Q: How does a small helical protein grip a surface where cysteine-rich loops and aromatic rings lie among charged side chains? That is the problem posed by this site on a DUF2380 domain-containing protein from Acidobacteriota.

The target: MRRASVWLVMVCALSGCASDPVPFTDAKAQTLEFIGWEQEIRLTPQQEAVKRAALEALPAACCGDNSAYTCCCPCNLSRSIWGLSQYLVAKQNYSASQVKDKVSEWVAFVNPKGFSGDSCYRGGCPRPFSENGCGGMNPNQVSF

The starting 65-residue minibinder: QSPEVRDLKRRFRIQIEEVRREFGGDEAEYYRNSRDLRFEFVLEFFQLGLSKEQFRAFQRFLRSA

Computed backbone of the complex, before any changes:
């Protein structure tokens, strides 16, 4: 008579279906939400190291000779990336690899056509997202 | 190099040294204050309306100073 093993397998399968704590559905609303997380969430030194490891492995979307960790300007795209990373590390205990992959998905979701990799140097930091910019540099006035 | 950029670099060197003196004993505060200072100087640089090559060079200066 076999039994508990079957139940445990079913529970694991159901749990695996609801694994994404931050599904991307609304670029405007979530940009604002993630900028808020950057302002609100403070990382421990250990958590900051995870964020740094993840984001230093990615080129900044609008200034590709910089990492996503530092970027070239305090643009709202970068703030949203920093905020998303802070949430994933502090509230979801993501590894650096998981943060890196999720951030890459976010950048592709925000601009499916892709950033040029030198938009910052072409005036992209103050330019709206709708004009292939990085959404301005004021976190209280995102330029869509 | 333009006189405006030379002045920005001179002022940044002075101010980043002040940040080191005030916050150098606290690495988290030094990081936050030096980052905020770099961003202030980026905003000033944009008001000059210079080329992308000059901005890229200025960014390298801020990271290295």
């Amino acid at each position: 008579m076999r039994r508990a093993s079957v139940w445990l397998v079913m529970v694991c399968a159901l749990s695996g279906c609801a694994s994404d704590p931050v599904p991307f559905t609304d670029a405007k609303a979530q940009t604002l939400e993630f900028i808020g997380w950057e302002q609100e969430i403070r990382l421990t030194p250990q958590q900051e190291a995870v964020k740094r490891a993840a984001l230093e492995a990615l080129p900044a979307a609008c200034c590709g000779d910089n990492s996503a960790y530092t970027c070239c300007c305090p643009c709202n795209l970068s703030r949203s990336i920093w905020g998303l990373s802070q949430y994933l590390v502090a509230k979801q205990n993501y590894s650096a690899s998981q943060v890196k992959d999720k951030v890459s998905e976010w950048v592709a979701f925000v601009n499916p056509k892709g950033f040029s990799g030198d938009s910052c140097y072409r005036g992209g930091c103050p330019r709206p997202f709708s004009e292939n910019g990085c959404g301005g540099m004021n976190p209280n006035q995102v330029s869509f | 190099q333009s006189p405006e950029v030379r002045d920005l670099k001179r002022r940044f060197r002075i101010q980043i040294e002040e940040v080191r003196r005030e916050f150098g004993g606290d690495e988290a505060e030094y990081y936050r204050n030096s980052r905020d200072l770099r961003f202030e100087f980026v905003l000033e640089f944009f008001q000059l309306g210079l080329s992308k090559e000059q901005f890229r060079a200025f960014q390298r200066f801020l990271r290295s100073a």

A: It must cover the oily parts without stranding charges away from water. All structures and binding effects here are computed, not measured. Each mutant is built on, and compared with, the best design so far, the incumbent. Residues are the binder's unless marked as the target's.

Q: L43 and F46, in helix 2, touch target M137, with F46 also on target P126. K52, in helix 3, meets target Y121 and R122. Do L43W, F46I and K52A tighten or loosen the modelled complex?

A: They tighten it, and this mutant becomes the incumbent. W43 keeps target M137, I46 adds target C125, and A52 retains only target Y121. Better nonpolar coverage may help, as may removing a positive charge beside an arginine.

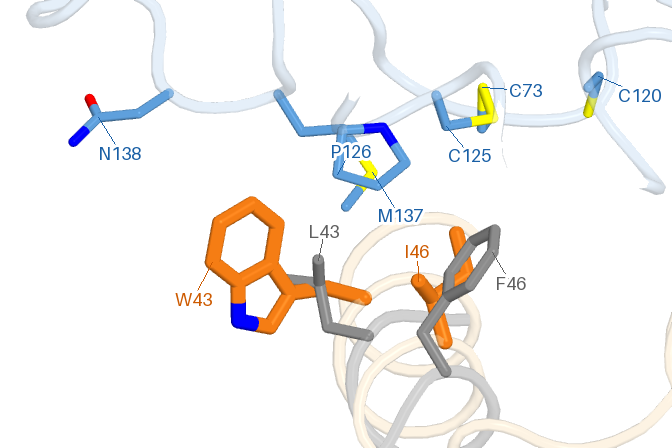
F46I and L43W near target C125, P126 and M137, with old side chains gray, new ones orange and target residues blue. These views use one predicted model apiece and draw its polar contacts as dashes; the text follows the consensus of the predictions, so the two can differ.

Q: R32 has no stable partner, F39 lies against target C73, P74 and W82, and F55 against target C120 and Y121. Assume R32E, F39M and F55Y are introduced. Is binding predicted to drop?

A: Yes, sharply. The binder cannot be placed reliably, so there are no new contacts to interpret.

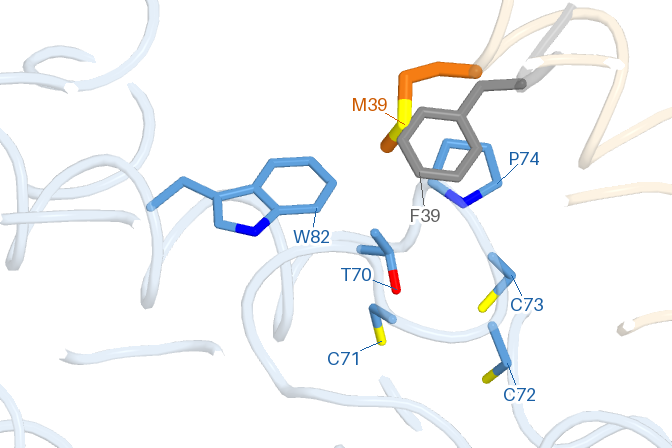
F39M near target C73, P74 and W82.

Q: A52 touches target Y121, and R63 grazes target N66. Can I combine A52R and R63D with F39A without losing predicted binding?

A: No, binding likely drops, and the placement is uncertain. Alanine may leave a gap where the F39 ring sat.

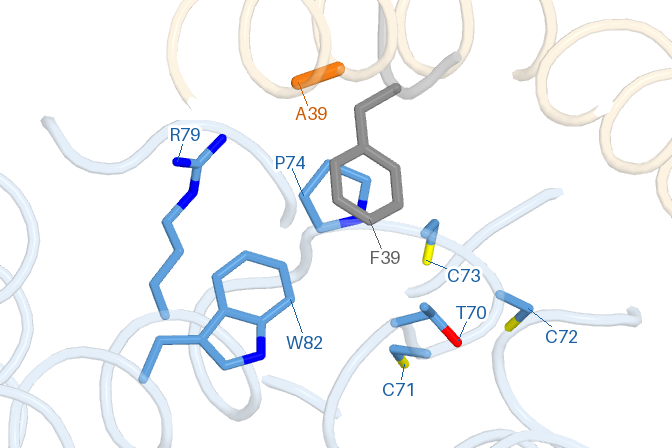
F39A beside target C73, P74 and W82.

Q: R56, like F55, leans on target Y121. Does the F39R, F55L, R56L mutant weaken or strengthen the predicted association?

A: It weakens it, with no dependable arrangement. Putting charge on the nonpolar patch under F39 is one possible cost.

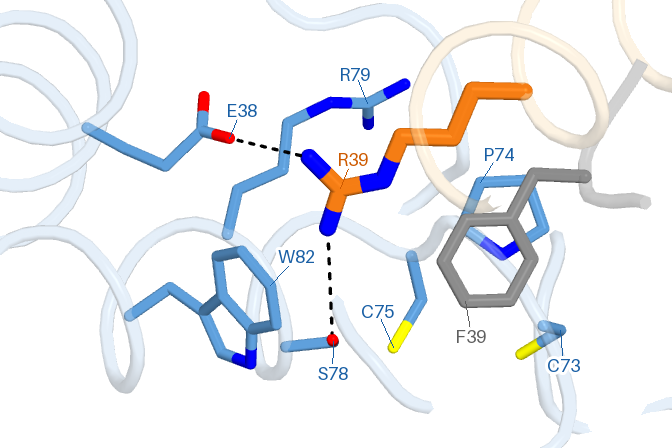
F39R near target P74, R79 and W82.

Q: A52D, F55L and R56N all replace neighbours of target Y121. Does computed binding go down?

A: Yes, it goes down, and the docking is unresolved. These side chains may cover the tyrosine less well.

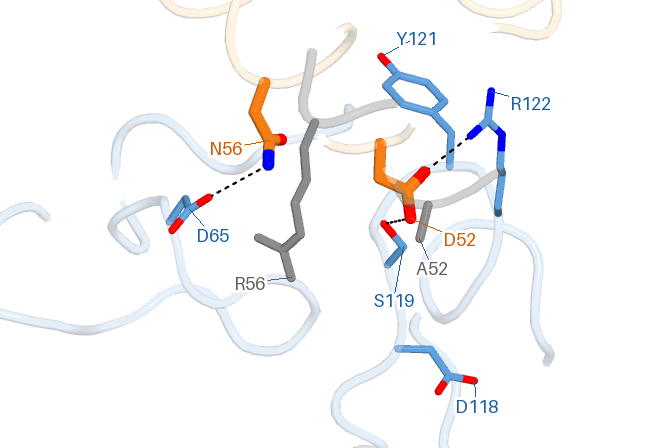
R56N and A52D near target D65, D118 and Y121.

Q: I46 contacts target C125, P126 and M137. Tell me whether I46Q, with F55Y and R56K beside target Y121, gains or loses predicted affinity.

A: It loses affinity. No trustworthy structure emerges, though added polar groups may suit these nonpolar contacts poorly.

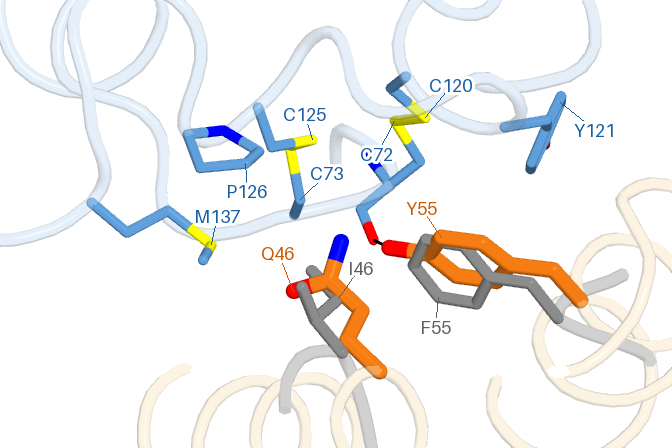
F55Y and I46Q near target C120, Y121 and M137.

Q: Does I46M alone, at that same patch, tighten or loosen the modelled complex?

A: It tightens it and takes over as incumbent. M46 keeps only target M137, while E27 gains a salt bridge to target R52. An unbranched, flexible side chain may let the helix settle better.

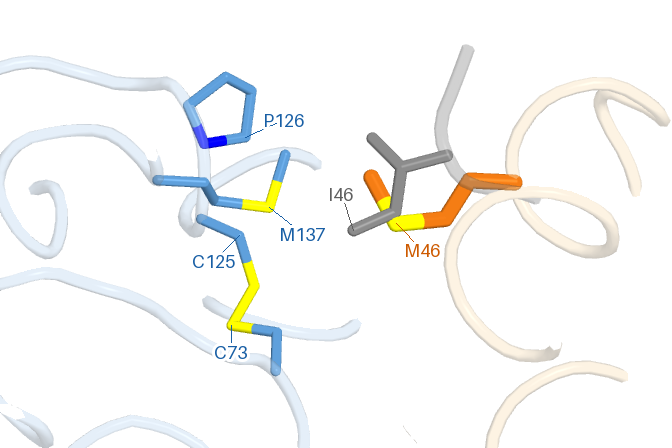
I46M beside target C125, P126 and M137.

Q: Y31 hydrogen-bonds to the backbone of target Y69, R35 pairs with target E38, and F39 spans target C72, C73, P74 and W82. With Y31M, R35S and F39Y, is binding predicted to drop?

A: Yes. M31 still touches target Y69 without the hydrogen bond, and S35 has no lasting partner. Y39 bonds to the backbone of target T70, apparently too little to repay the losses.

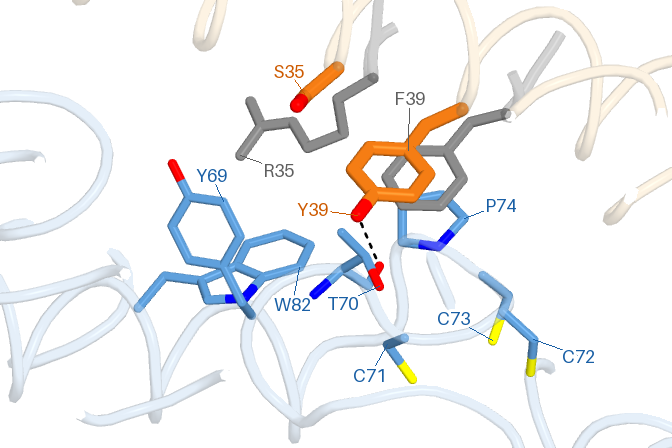
F39Y and R35S near target Y69, T70 and W82.

Q: E27 pairs with target R52, R32 sits near the like-charged target R42, and M46 touches target M137. Can I make E27D, R32L and M46Q without losing predicted binding?

A: No, binding likely drops. D27 and L32 contact nothing consistently, and Q46 only brushes target C120. Losing the salt bridge and the methionine contact may outweigh any relief from repulsion.

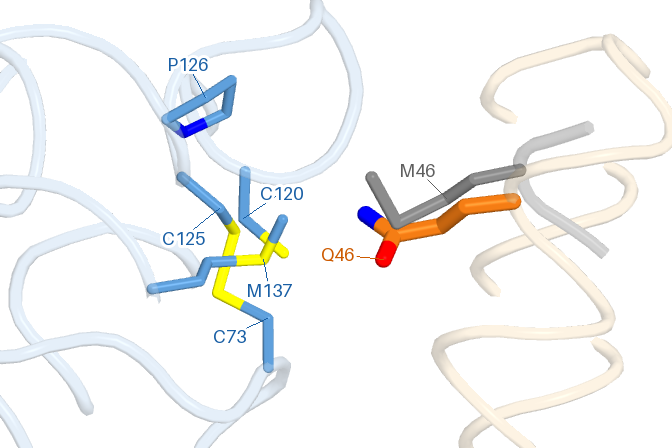
M46Q near target C120, C125 and M137.

Q: E29 has no regular partner, Y31 holds target Y69, and F55 covers target C120 and Y121. Do E29Q, Y31F and F55M weaken or strengthen the predicted association?

A: They weaken it greatly. The binder's position is too uncertain to show why.

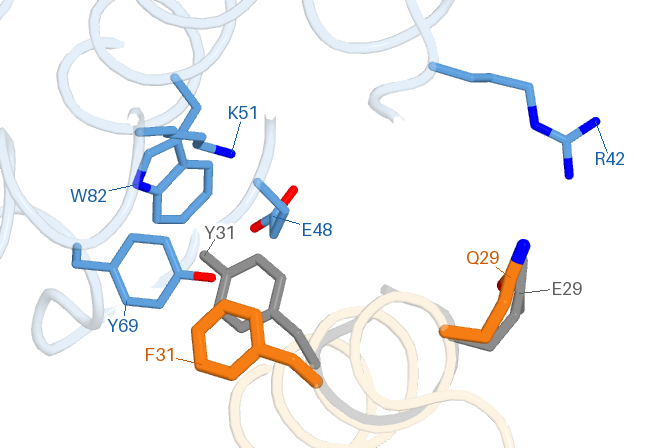
Y31F and E29Q near target R42, E48 and Y69.

Q: R35 meets target E38 and W82, while R56 touches target Y121 near the positive target R122. After R35N and R56S, does computed binding go down?

A: Yes, a long way, with no credible placement. Short replacements probably cannot reach the arginines' partners.

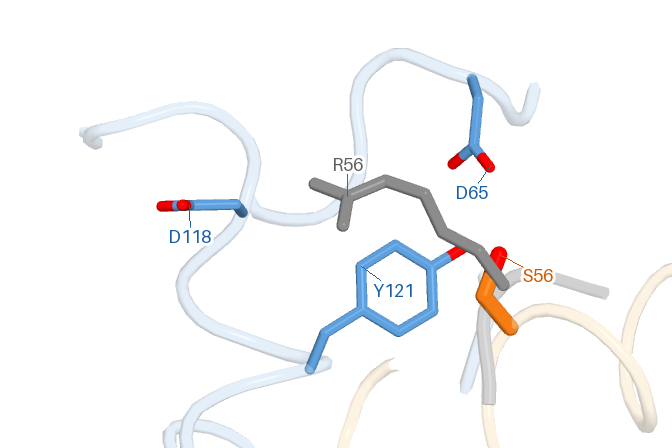
R56S near target D65, D118 and Y121.

Q: R63 now hydrogen-bonds to target N66, R32 remains near target R42, and F39 stays on its patch. Tell me whether R32Q, F39L and R63Y gain or lose predicted affinity.

A: They lose a great deal. The geometry is unreliable, and no single replacement can be blamed.

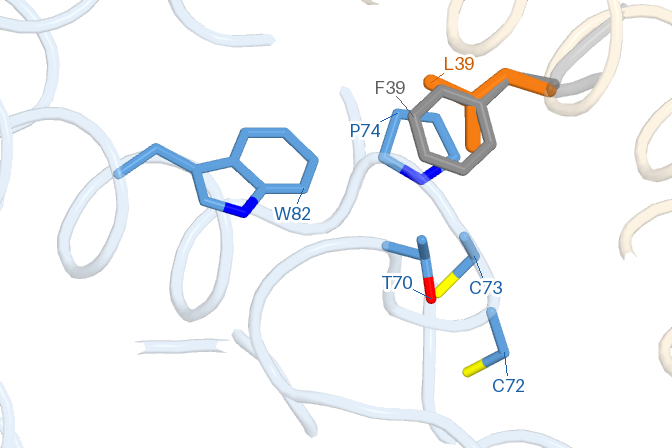
F39L near target C72, P74 and W82, with the mutant overlaid on the incumbent's pose.

Q: Y31L replaces the ring on target Y69, and F39M the ring on target C72, C73, P74 and W82. Do they tighten or loosen the modelled complex?

A: They tighten it, giving a new incumbent. L31 moves to target E48, and M39 keeps the cysteines and proline. E29 now pairs with target R42, and R35 hydrogen-bonds to target S78, suggesting that helix 2 resettles. F39M also appears in a much weaker mutant, so its companions matter.

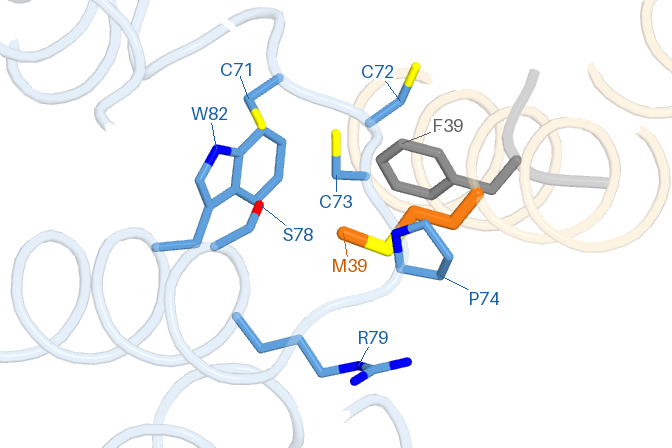
F39M near target C72, C73 and P74.

Q: E27 and F41 currently lack firm partners, and L31 touches target E48. Assume E27T, L31E and F41Y are introduced. Is binding predicted to drop?

A: No, it is predicted to rise, and this becomes the incumbent. E31 lies against target E48 and Y69, and A28 gains target L43. T27 skims target P45, E48 and R52, while Y41 stays uninvolved. The added contacts may contribute.

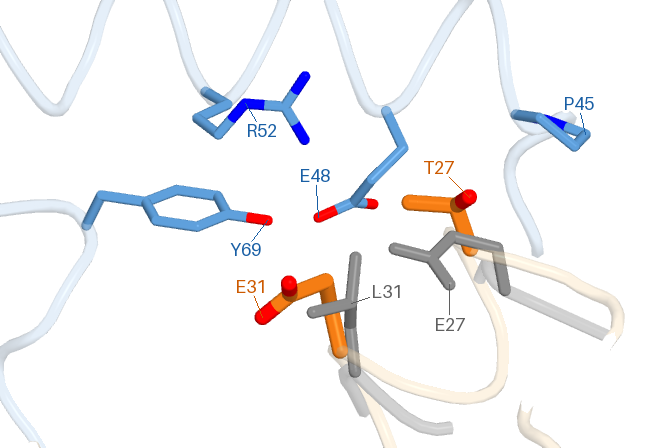
L31E and E27T near target P45, E48, R52 and Y69.

Q: With E31 on target E48 and Y69, can I revert it alone, E31L, without losing predicted binding?

A: No, binding likely falls steeply. L31 keeps target E48 but not Y69, and A28 loses target L43. Glutamate therefore matters here, perhaps by positioning the helix, though the contacts do not explain why it suits an acidic neighbour.

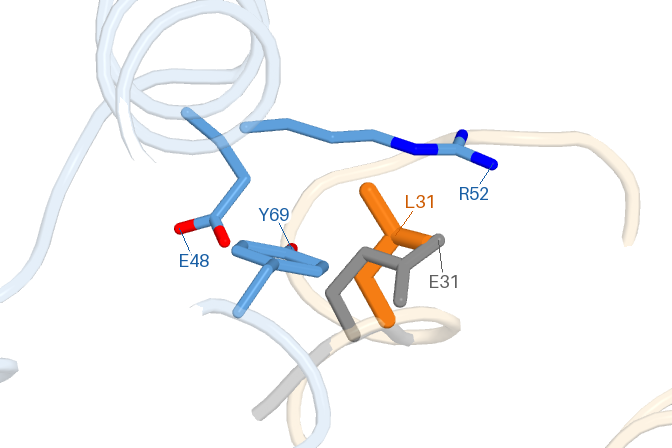
E31L near target E48, R52 and Y69.

Q: Does E31K, reversing the charge beside target E48 and Y69, weaken or strengthen the predicted association?

A: It weakens it severely, leaving the docking in doubt. The target's positive K51 and R52 may matter more than its E48.

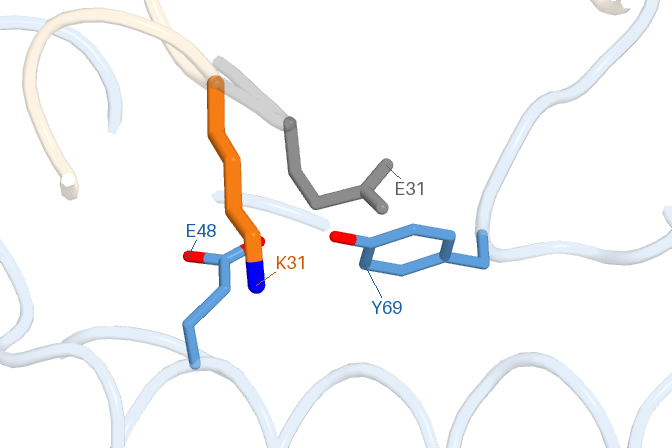
E31K beside target E48 and Y69.

Q: I14, in helix 1, has no target partner. F55 covers target C120 and Y121, and Q59 hydrogen-bonds to target N66 while touching target C72 and Y121. After I14A, F55L and Q59M, does computed binding go down?

A: Yes, far down. L55 loses target C120. M59 touches target C72, C73, C120 and Y121 but cannot keep the hydrogen bond, so extra nonpolar contact seems insufficient. A14 remains off the target, though it could unsettle the binder's fold.

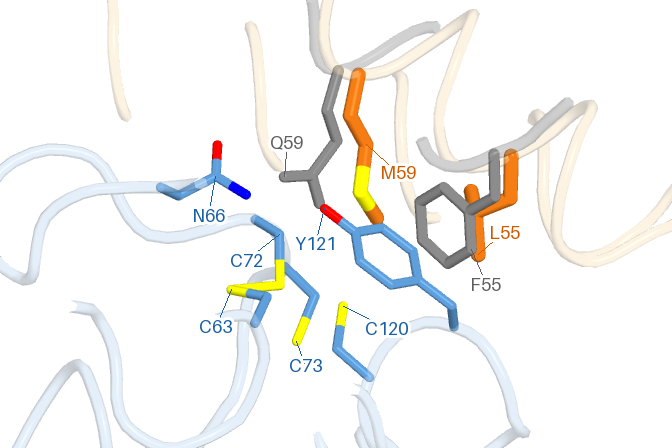
Q59M and F55L near target N66, C72, C120 and Y121.

Q: A28 rests on target L43 and E48, M46 on target P74, C125 and M137, and F55 on target C120 and Y121. Tell me whether A28P, M46V and F55N gain or lose predicted affinity.

A: They lose heavily, and no convincing complex emerges. Proline may distort helix 2, and the other replacements offer less nonpolar surface.

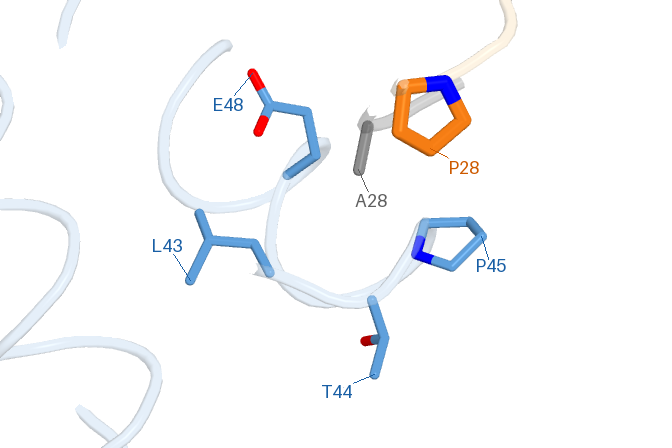
A28P near target L43, P45 and E48.

Q: R35 pairs with target E38 and lies on target W82, near the like-charged target K51. Does R35V tighten or loosen the modelled complex?

A: It loosens it greatly. V35 touches target Y69 and T70 instead. E29 loses its bridge to target R42, and A28 and E31 change partners, suggesting that the arginine anchors this stretch of helix 2.

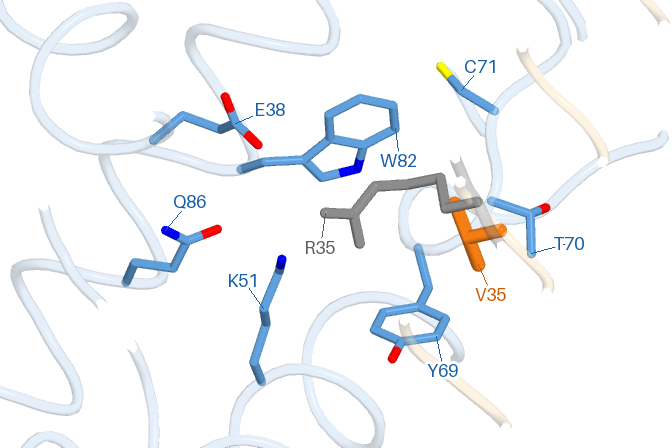
R35V near target E38, Y69, T70 and W82.

Q: Which design is best overall?

A: The incumbent carrying E27T, Y31E, F39M, F41Y, L43W, F46M and K52A relative to the start. It is predicted to bind far better, with a confidently modelled interface.

Its sequence: QSPEVRDLKRRFRIQIEEVRREFGGDTAEYERNSRDLRMEYVWEFMQLGLSAEQFRAFQRFLRSA

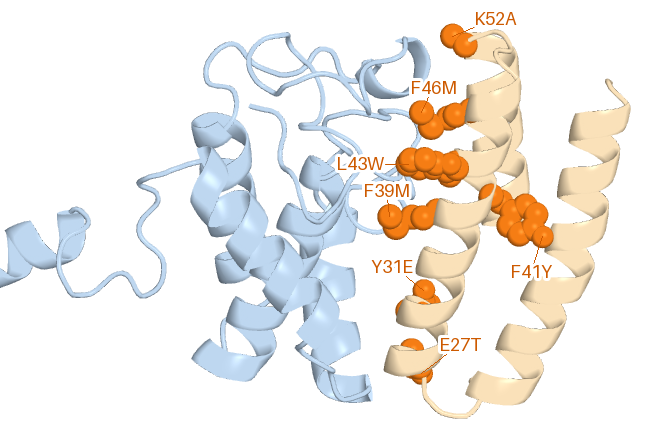
The whole final complex, with the target pale blue, the binder pale orange and side chains that differ from the start as orange spheres.

Q: What does this target want from a binder?

A: The predictions favor a nonpolar stripe along helix 2, with M39, V42, W43 and M46 covering the target's cysteine-rich loop, P74, W82 and M137. Beside it they favor small A28, E29 paired with target R42, E31 against target E48 and Y69, and long, positive R35 reaching target E38. In helix 3, A52 and aromatic F55 meet target Y121, R56 pairs with target D65 and D118, and Q59 and R63 hydrogen-bond to target N66.

Single replacements give the clearest guidance: prefer methionine to isoleucine at 46, and avoid leucine or lysine for E31 and valine for R35. Replacing F55 or R56, or making 39 or 46 polar, also accompanies weaker predicted binding, but only in combinations, so those cautions are less certain.